Designing a nanobody against Cro

The target, Cro from Enterobacteriaceae: MMTFTLKDYASQVGQVRAGERLGVTQIAISKAVRSGRNIVVHVTDDGKVSAYESKPFPAKAKKNKSVKSIHSNSGSGV

The starting nanobody, numbered sequentially along its chain: QVQLVESGGGLVQAGGSLRLSCAASGSISAILVMGWYRQAPGKQRELVATIAFNGKIEYADSVKGRFTISRDNAKNTVYLQMNSLKPEDTAVYYCRHLLYPGNDLGPYWGQGTQVTVSS

This is the structural model for those sequences.
Amino acid sequence: MMTFTLKDYASQVGQVRAGERLGVTQIAISKAVRSGRNIVVHVTDDGKVSAYESKPFPAKAKKNKSVKSIHSNSGSGV
Amino acid sequence: QVQLVESGGGLVQAGGSLRLSCAASGSISAILVMGWYRQAPGKQRELVATIAFNGKIEYADSVKGRFTISRDNAKNTVYLQMNSLKPEDTAVYYCRHLLYPGNDLGPYWGQGTQVTVSS
Repeated sequence: MMTFTLKDYASQVGQVRAGERLGVTQIAISKAVRSGRNIVVHVTDDGKVSAYESKPFPAKAKKNKSVKSIHSNSGSGV
Repeated sequence: QVQLVESGGGLVQAGGSLRLSCAASGSISAILVMGWYRQAPGKQRELVATIAFNGKIEYADSVKGRFTISRDNAKNTVYLQMNSLKPEDTAVYYCRHLLYPGNDLGPYWGQGTQVTVSS
């Protein structure tokens, strides 16, 4: 069994095919990759594909918590 | 249709070297893993080496340090450099790839090439 990040898997096989294999839409694949979710794709020796998401422990800053627009953090404009 | 064709097998003395090649042809939209398996008489087919599209390589313990897998992505070709060959390496060597010819992911096998290592 081999493992790949969702990003690498989708880049290699295409987001439409990645979605078909994982039972989700291409749009869902695109959103997951762009948002940086920690999703790992498992590919069995006979070609079965599944995916699992993990989260860091402890959790880091979430996007809806820190940025809605281009916020200058303390480093911007310094 | 996908075809995998092995070459480079033959008879070699113990301690010698051989280089196997496997060319993939046909309608191929994506390749996930390229690999080599072998089957000796009276034994089950066993993994020898794999290389994934992201460059991750695995070897069977019995060949580590002696065999090297490599690939040429432009040619859809995988190689197995076999050094320090032993009589125990005598087998039919098969290339096996996990790839998409279209929408179905499946393993594809070559017909095999005989490697015979004499003492």

Every structure and every statement about binding here comes from a computed prediction of the interface, not from a measurement.

1. The first mutant, S29→Q with F53→W, is expected to be a weaker binder than the starting design, which remains the baseline. In that design the nanobody's S29 in CDR1 hydrogen-bonds to Cro's R17, and F53 in CDR2 rests against Cro's F4, D8 and Q12. Both replacements are larger and may crowd these sites, but the mutant has no reliable pose to confirm it.

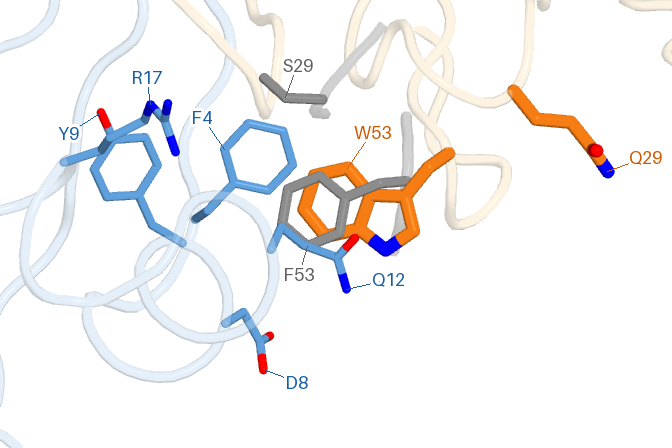
F53→W and S29→Q near Cro's F4, D8, Q12 and R17, with old side chains gray, new ones orange and target residues blue. The close-ups each come from a single predicted structure, whose polar contacts are dashed; a bond that most other predictions lack is treated as absent in the text.

2. Together, V33→I in CDR1 and L105→Y in CDR3 are expected to help. V33 touches only Cro's M2, whereas the longer isoleucine also reaches F4 and V43, all hydrophobic strand residues. L105 lies against Cro's G47; tyrosine keeps that contact, hydrogen-bonds to the G47 backbone and packs against R21. The nanobody's A52 and E58 also meet M2, although its Y100 loses contact with R21 and a hydrogen bond to Cro's Y9. Either edit could supply the gain, and both enter the baseline.

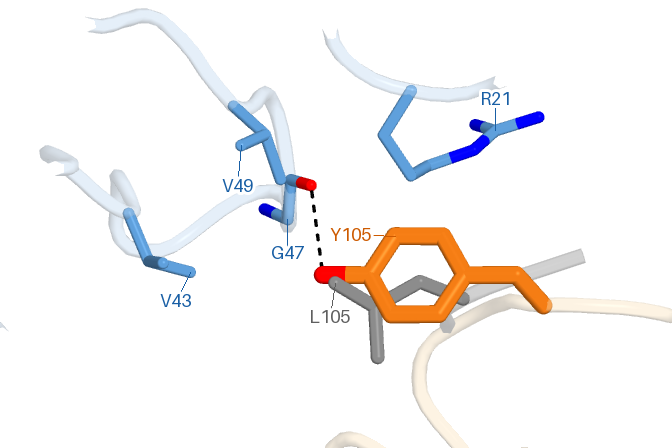
L105→Y beside Cro's R21, V43, G47 and V49.

3. Combining S29→T with Y105→L is expected to hurt badly. Threonine touches Cro's R17 without serine's hydrogen bond. Leucine still meets Cro's R21 and G47, but has no hydroxyl to offer the G47 backbone. The nanobody's Y100 regains R21 while its I33 loses V43. The missing hydrogen bonds are plausible causes, though their effects cannot be separated.

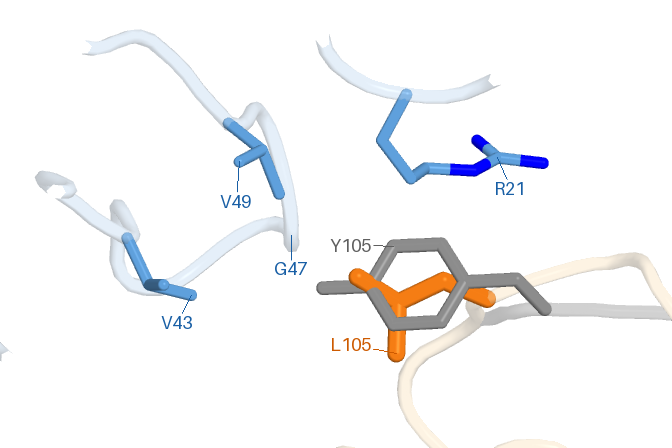
Y105→L among Cro's R21, V43, G47 and V49.

4. With N54→T and Y105→L, the nanobody is expected to be a much weaker binder. In the baseline, N54 of CDR2 leans on Cro's F4, where a branched threonine may fit differently. No dependable pose emerges. This mutant and the previous one both give up Y105, which suggests, without proving, that the tyrosine matters.

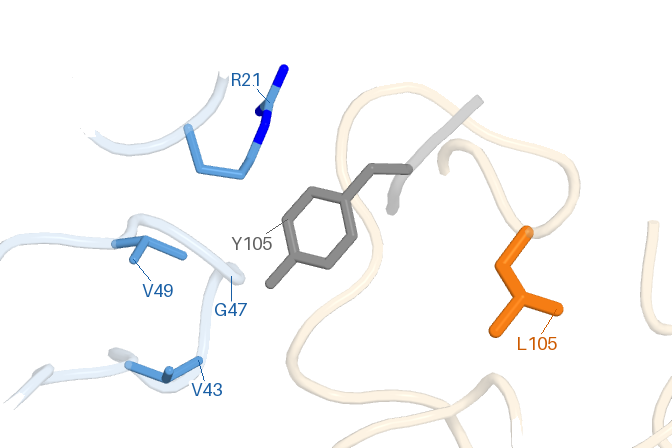
Y105→L near Cro's R21, G47 and V49, with the mutant laid onto the baseline pose.

5. The CDR3 edits Y100→F and G102→V are expected to hurt. Phenylalanine keeps tyrosine's contacts with Cro's V13 and R17 and adds R21. Valine preserves glycine's backbone hydrogen bond to R17. The visible loss lies elsewhere, between the nanobody's I33 and Cro's V43, so the local contacts explain little. Valine might strain a loop that needs glycine's flexibility.

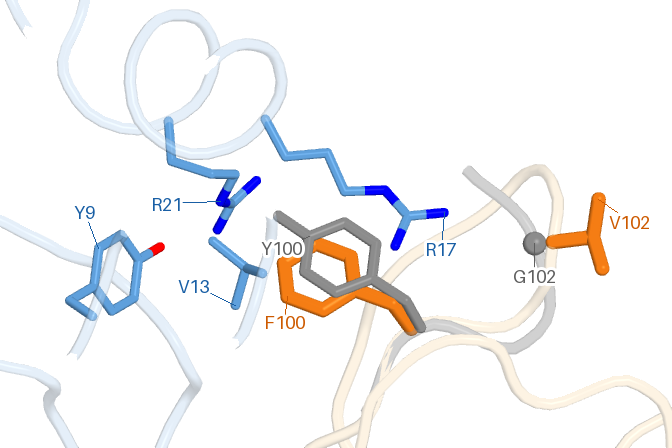
Y100→F and G102→V by Cro's Y9, V13, R17 and R21.

6. A mutant carrying F53→S and N54→Y is expected to be a far weaker binder, and it cannot be placed on Cro with confidence. Serine removes the ring that covers Cro's F4, D8 and Q12, while tyrosine adds bulk where N54 meets F4. An aromatic ring one position along apparently cannot substitute for F53, or else brings a clash of its own.

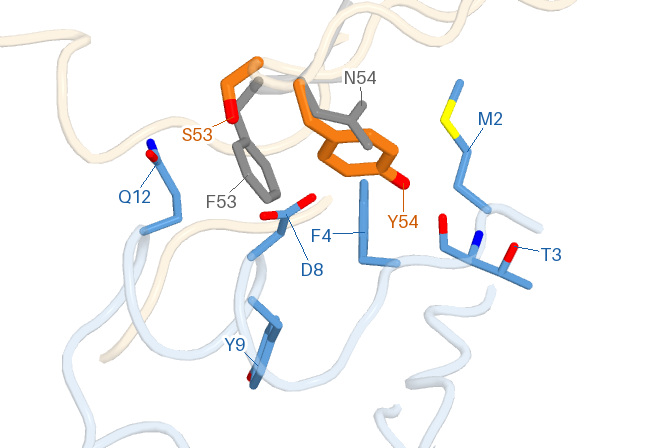
F53→S and N54→Y near Cro's F4, D8 and Q12, with the mutant superimposed on the baseline pose.

7. Pairing A52→M in CDR2 with L98→N in CDR3 is expected to hurt greatly. The small A52 sits against Cro's M2 and F4, perhaps leaving no room for methionine. L98 covers Cro's G47, and asparagine would make that contact polar. With the mutant's pose uncertain, both explanations remain inferences.

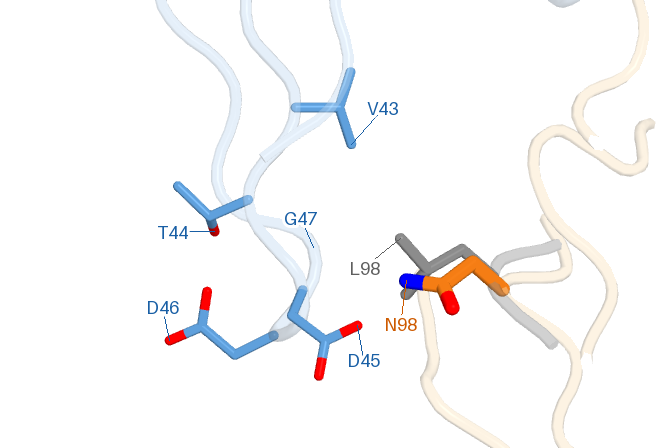
L98→N beside Cro's V43, D45, D46 and G47.

8. The single edit Y100→W is expected to make a stronger binder. Tyrosine packs against Cro's V13 and R17; tryptophan retains these and extends to R21, while the nanobody's L32 gains contact with Cro's F4. The broad indole probably suits this helical surface because it can cover valine and the long arginine side chains together. Phenylalanine reaches the same residues in mutant 5, so reaching R21 is unlikely to be the whole explanation. W100 joins the baseline.

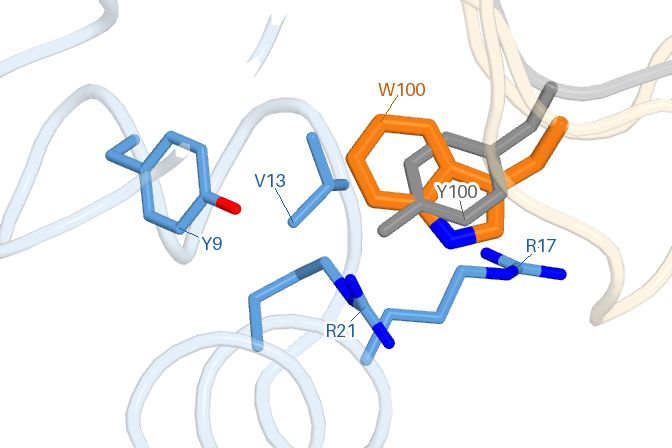
Y100→W against Cro's Y9, V13, R17 and R21.

9. On its own, N103→Y in CDR3 is expected to hurt severely. Asparagine only grazes Cro's R17, and tyrosine finds no stable partner. The nanobody's A30 also loses Cro's V13, and its Y105 loses V49. In this version of the loop, the ring seems to disturb other contacts while contributing none.

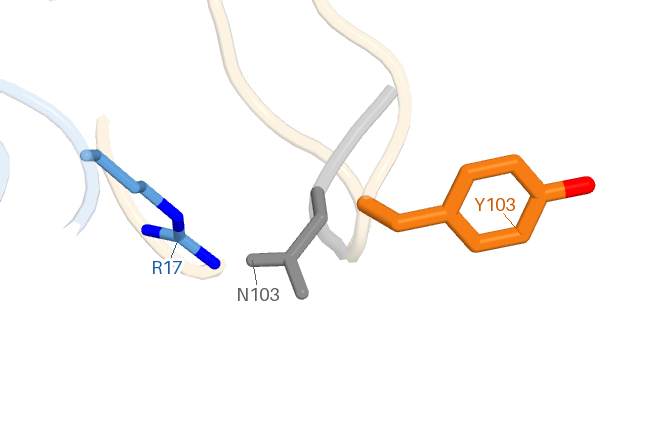
N103→Y near Cro's R17.

10. The edit S29→D is expected to leave binding about the same, so the baseline keeps serine. Aspartate turns the hydrogen bond with Cro's R17 into a salt bridge. The charges match, but a salt bridge may barely repay the cost of taking water away from them.

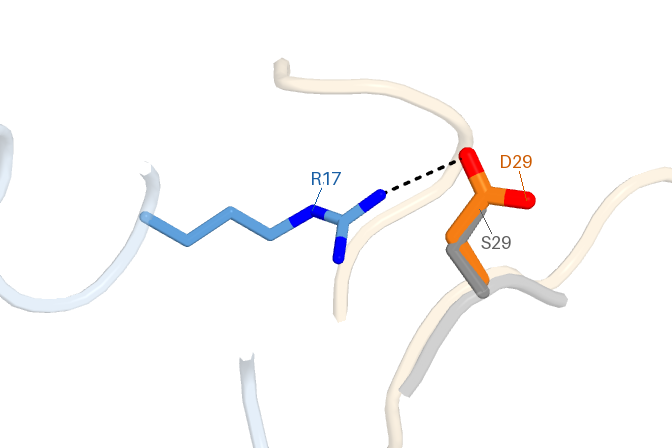
S29→D next to Cro's R17.

11. Making G102→S and N103→Y together is expected to yield a much weaker binder. The baseline's G102 hydrogen-bonds through its backbone to Cro's R17, which N103 just brushes; the mutant has no trustworthy pose. Since N103→Y alone is already very unfavorable in the predictions, we learn only that serine does not rescue it.

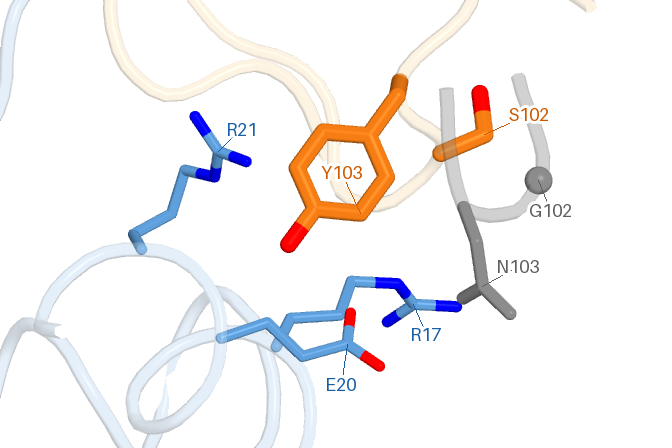
N103→Y and G102→S near Cro's R17, E20 and R21, with the mutant overlaid on the baseline pose.

12. The pair P101→V and N103→Y is expected to help. Neither proline nor valine at 101 keeps steady contact with Cro. Yet Y103 now packs against Cro's V16 and R17, where asparagine hardly reaches R17, and the nanobody's W100 adds Cro's Y9. Compare mutant 9, which differs only in retaining proline. Removing that backbone constraint probably lets CDR3 settle with the tyrosine against the target. Both edits pass into the baseline.

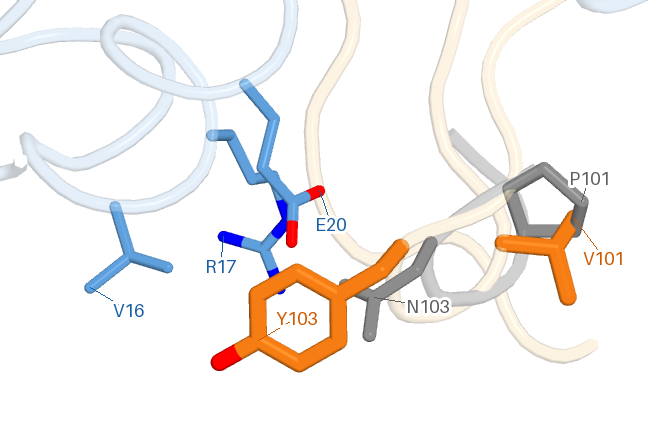
N103→Y and P101→V by Cro's V16, R17 and E20, with the previous nanobody laid onto the new pose.

13. With S29→Y and Y103→F, a far weaker binder is expected. S29 only skims Cro's R17, while Y103 lies on V16 and R17; neither replacement holds a steady contact. The pose shifts, and the nanobody's A30 leaves Cro's V13. Extra bulk at 29 or the missing hydroxyl at 103 could be responsible.

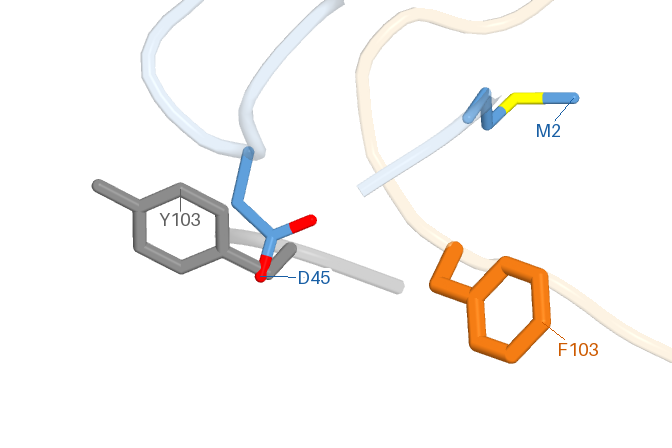
Y103→F with Cro's M2 and D45, the baseline nanobody laid onto the new pose.

14. The combination of S29→T and Y103→N is expected to make little difference, and the baseline stands. Threonine, like serine, scarcely touches Cro's R17. Asparagine trades tyrosine's packing on V16 and R17 for a hydrogen bond to R17, while the nanobody's G102 loses its own bond to that residue. With V101 present, position 103 apparently accepts either kind of interaction.

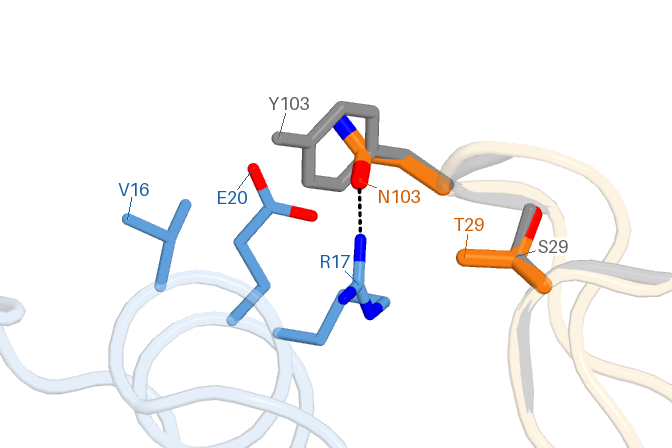
Y103→N and S29→T near Cro's V16, R17 and E20.

15. Editing I31→L in CDR1 and E58→K in CDR2 is expected neither to help nor to hurt appreciably, and the edits are not kept. Position 31 hydrogen-bonds to Cro's Q12 through its backbone, which leucine does too. Lysine exchanges glutamate's packing on Cro's M2 for a salt bridge to D45, and the nanobody's Y37 gains a hydrogen bond to the D45 backbone. These gains may simply offset the lost packing.

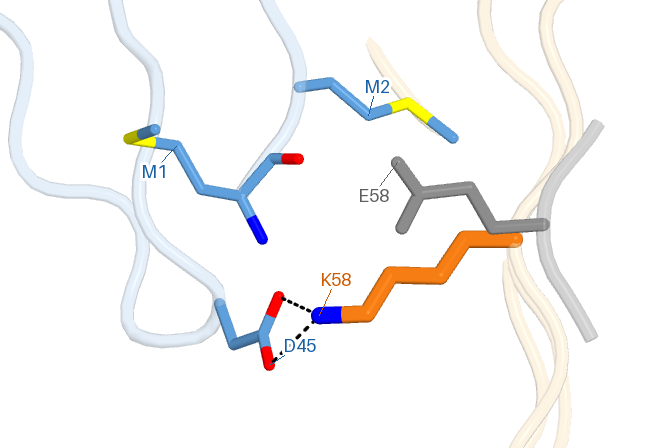
E58→K near Cro's M1, M2 and D45.

16. The mutant with W100→F and Y105→L is expected to be a weaker binder. Phenylalanine keeps Cro's V13, R17 and R21 but loses Y9. Leucine retains only packing on G47, giving up R21, V49 and the hydrogen bond to the G47 backbone. The nanobody's L32 and I33 both lose Cro's F4, and I33 loses V43. New contacts from its L32 to V13, and from its Y103 to E20 and R21, apparently cannot compensate for the smaller side chains.

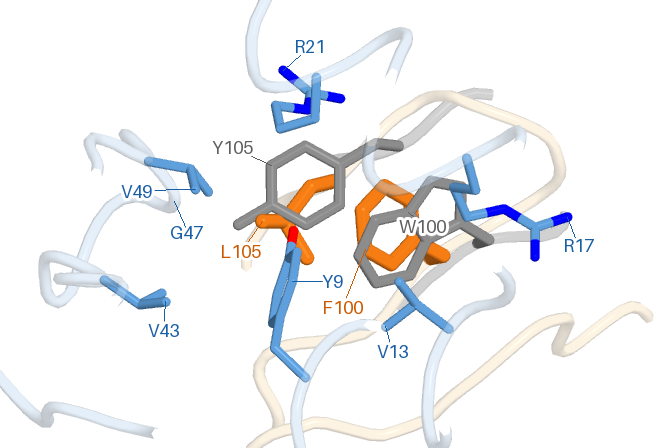
Y105→L and W100→F among Cro's Y9, V13, R17, R21, G47 and V49.

17. Together, F53→M and P107→S are expected to hurt considerably, and no convincing pose is found. Methionine is hydrophobic but lacks the flat ring that F53 sets against Cro's F4, D8 and Q12. P107 in CDR3 has no lasting contact with Cro, which casts suspicion on position 53, although mutant 12 shows that an edit at a noncontacting proline can matter.

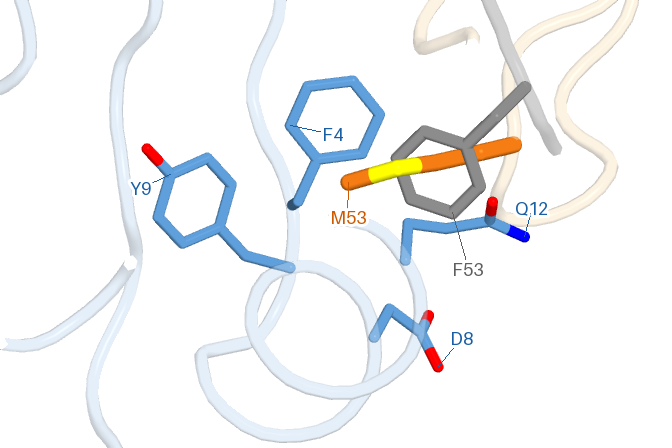
F53→M beside Cro's F4, D8, Y9 and Q12.

18. By itself, K56→S in CDR2 is expected to produce a much weaker binder. The baseline's lysine hydrogen-bonds to the backbone of Cro's T3. Serine may be too short to make this link, and it also removes a positive charge. The mutant's pose is too uncertain to settle the cause.

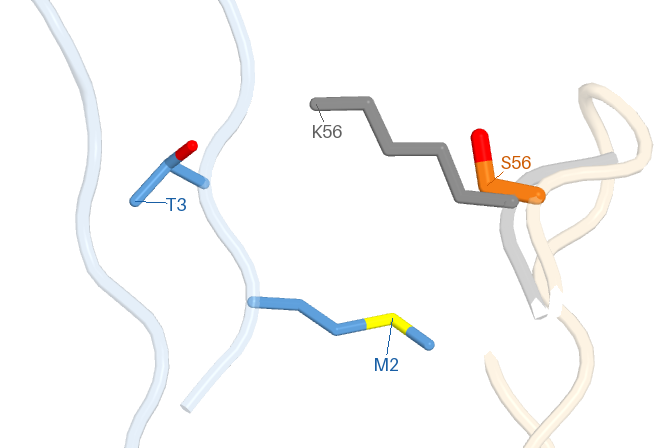
K56→S near Cro's M2 and T3, with the mutant placed onto the baseline pose.

The best design is mutant 12, which carries V33→I, Y100→W, P101→V, N103→Y and L105→Y. It has a confidently modelled interface and is expected to be a far stronger binder than the start.

Its sequence: QVQLVESGGGLVQAGGSLRLSCAASGSISAILIMGWYRQAPGKQRELVATIAFNGKIEYADSVKGRFTISRDNAKNTVYLQMNSLKPEDTAVYYCRHLLWVGYDYGPYWGQGTQVTVSS

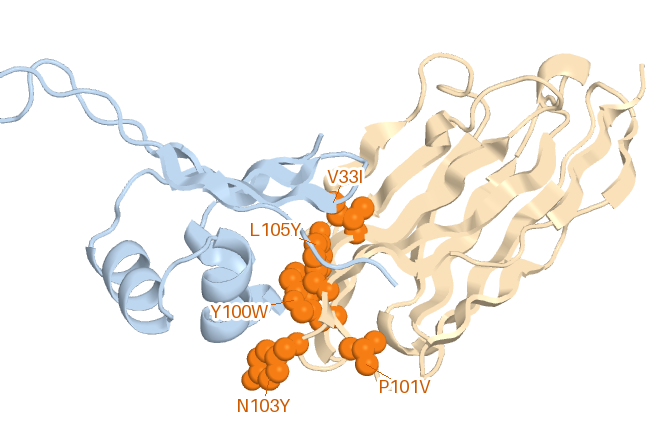
The final complex, with Cro pale blue, the nanobody pale orange and side chains that differ from the start as orange spheres.

What does Cro want from a binder? On its strands, the predictions favor close hydrophobic packing around M2, F4 and V43, supplied by the nanobody's L32, I33, small A52 and aromatic F53, with L98 over Cro's G47. They also favor side chains that reach the target's backbone: lysine at 56 for T3 and tyrosine at 105 for G47. On Cro's helical surface, they favor tryptophan at 100 across Y9, V13, R17 and R21. Beside it, they favor valine at 101 and glycine at 102, with either tyrosine or asparagine at 103 meeting Cro's R17.

The predictions argue against shortening K56 and against introducing Y103 while P101 remains. Replacing F53, G102 or Y105, or putting a large residue at 29, also fares poorly, though each is tested only alongside another edit. New salt bridges to Cro's R17 or D45 bring no clear predicted gain.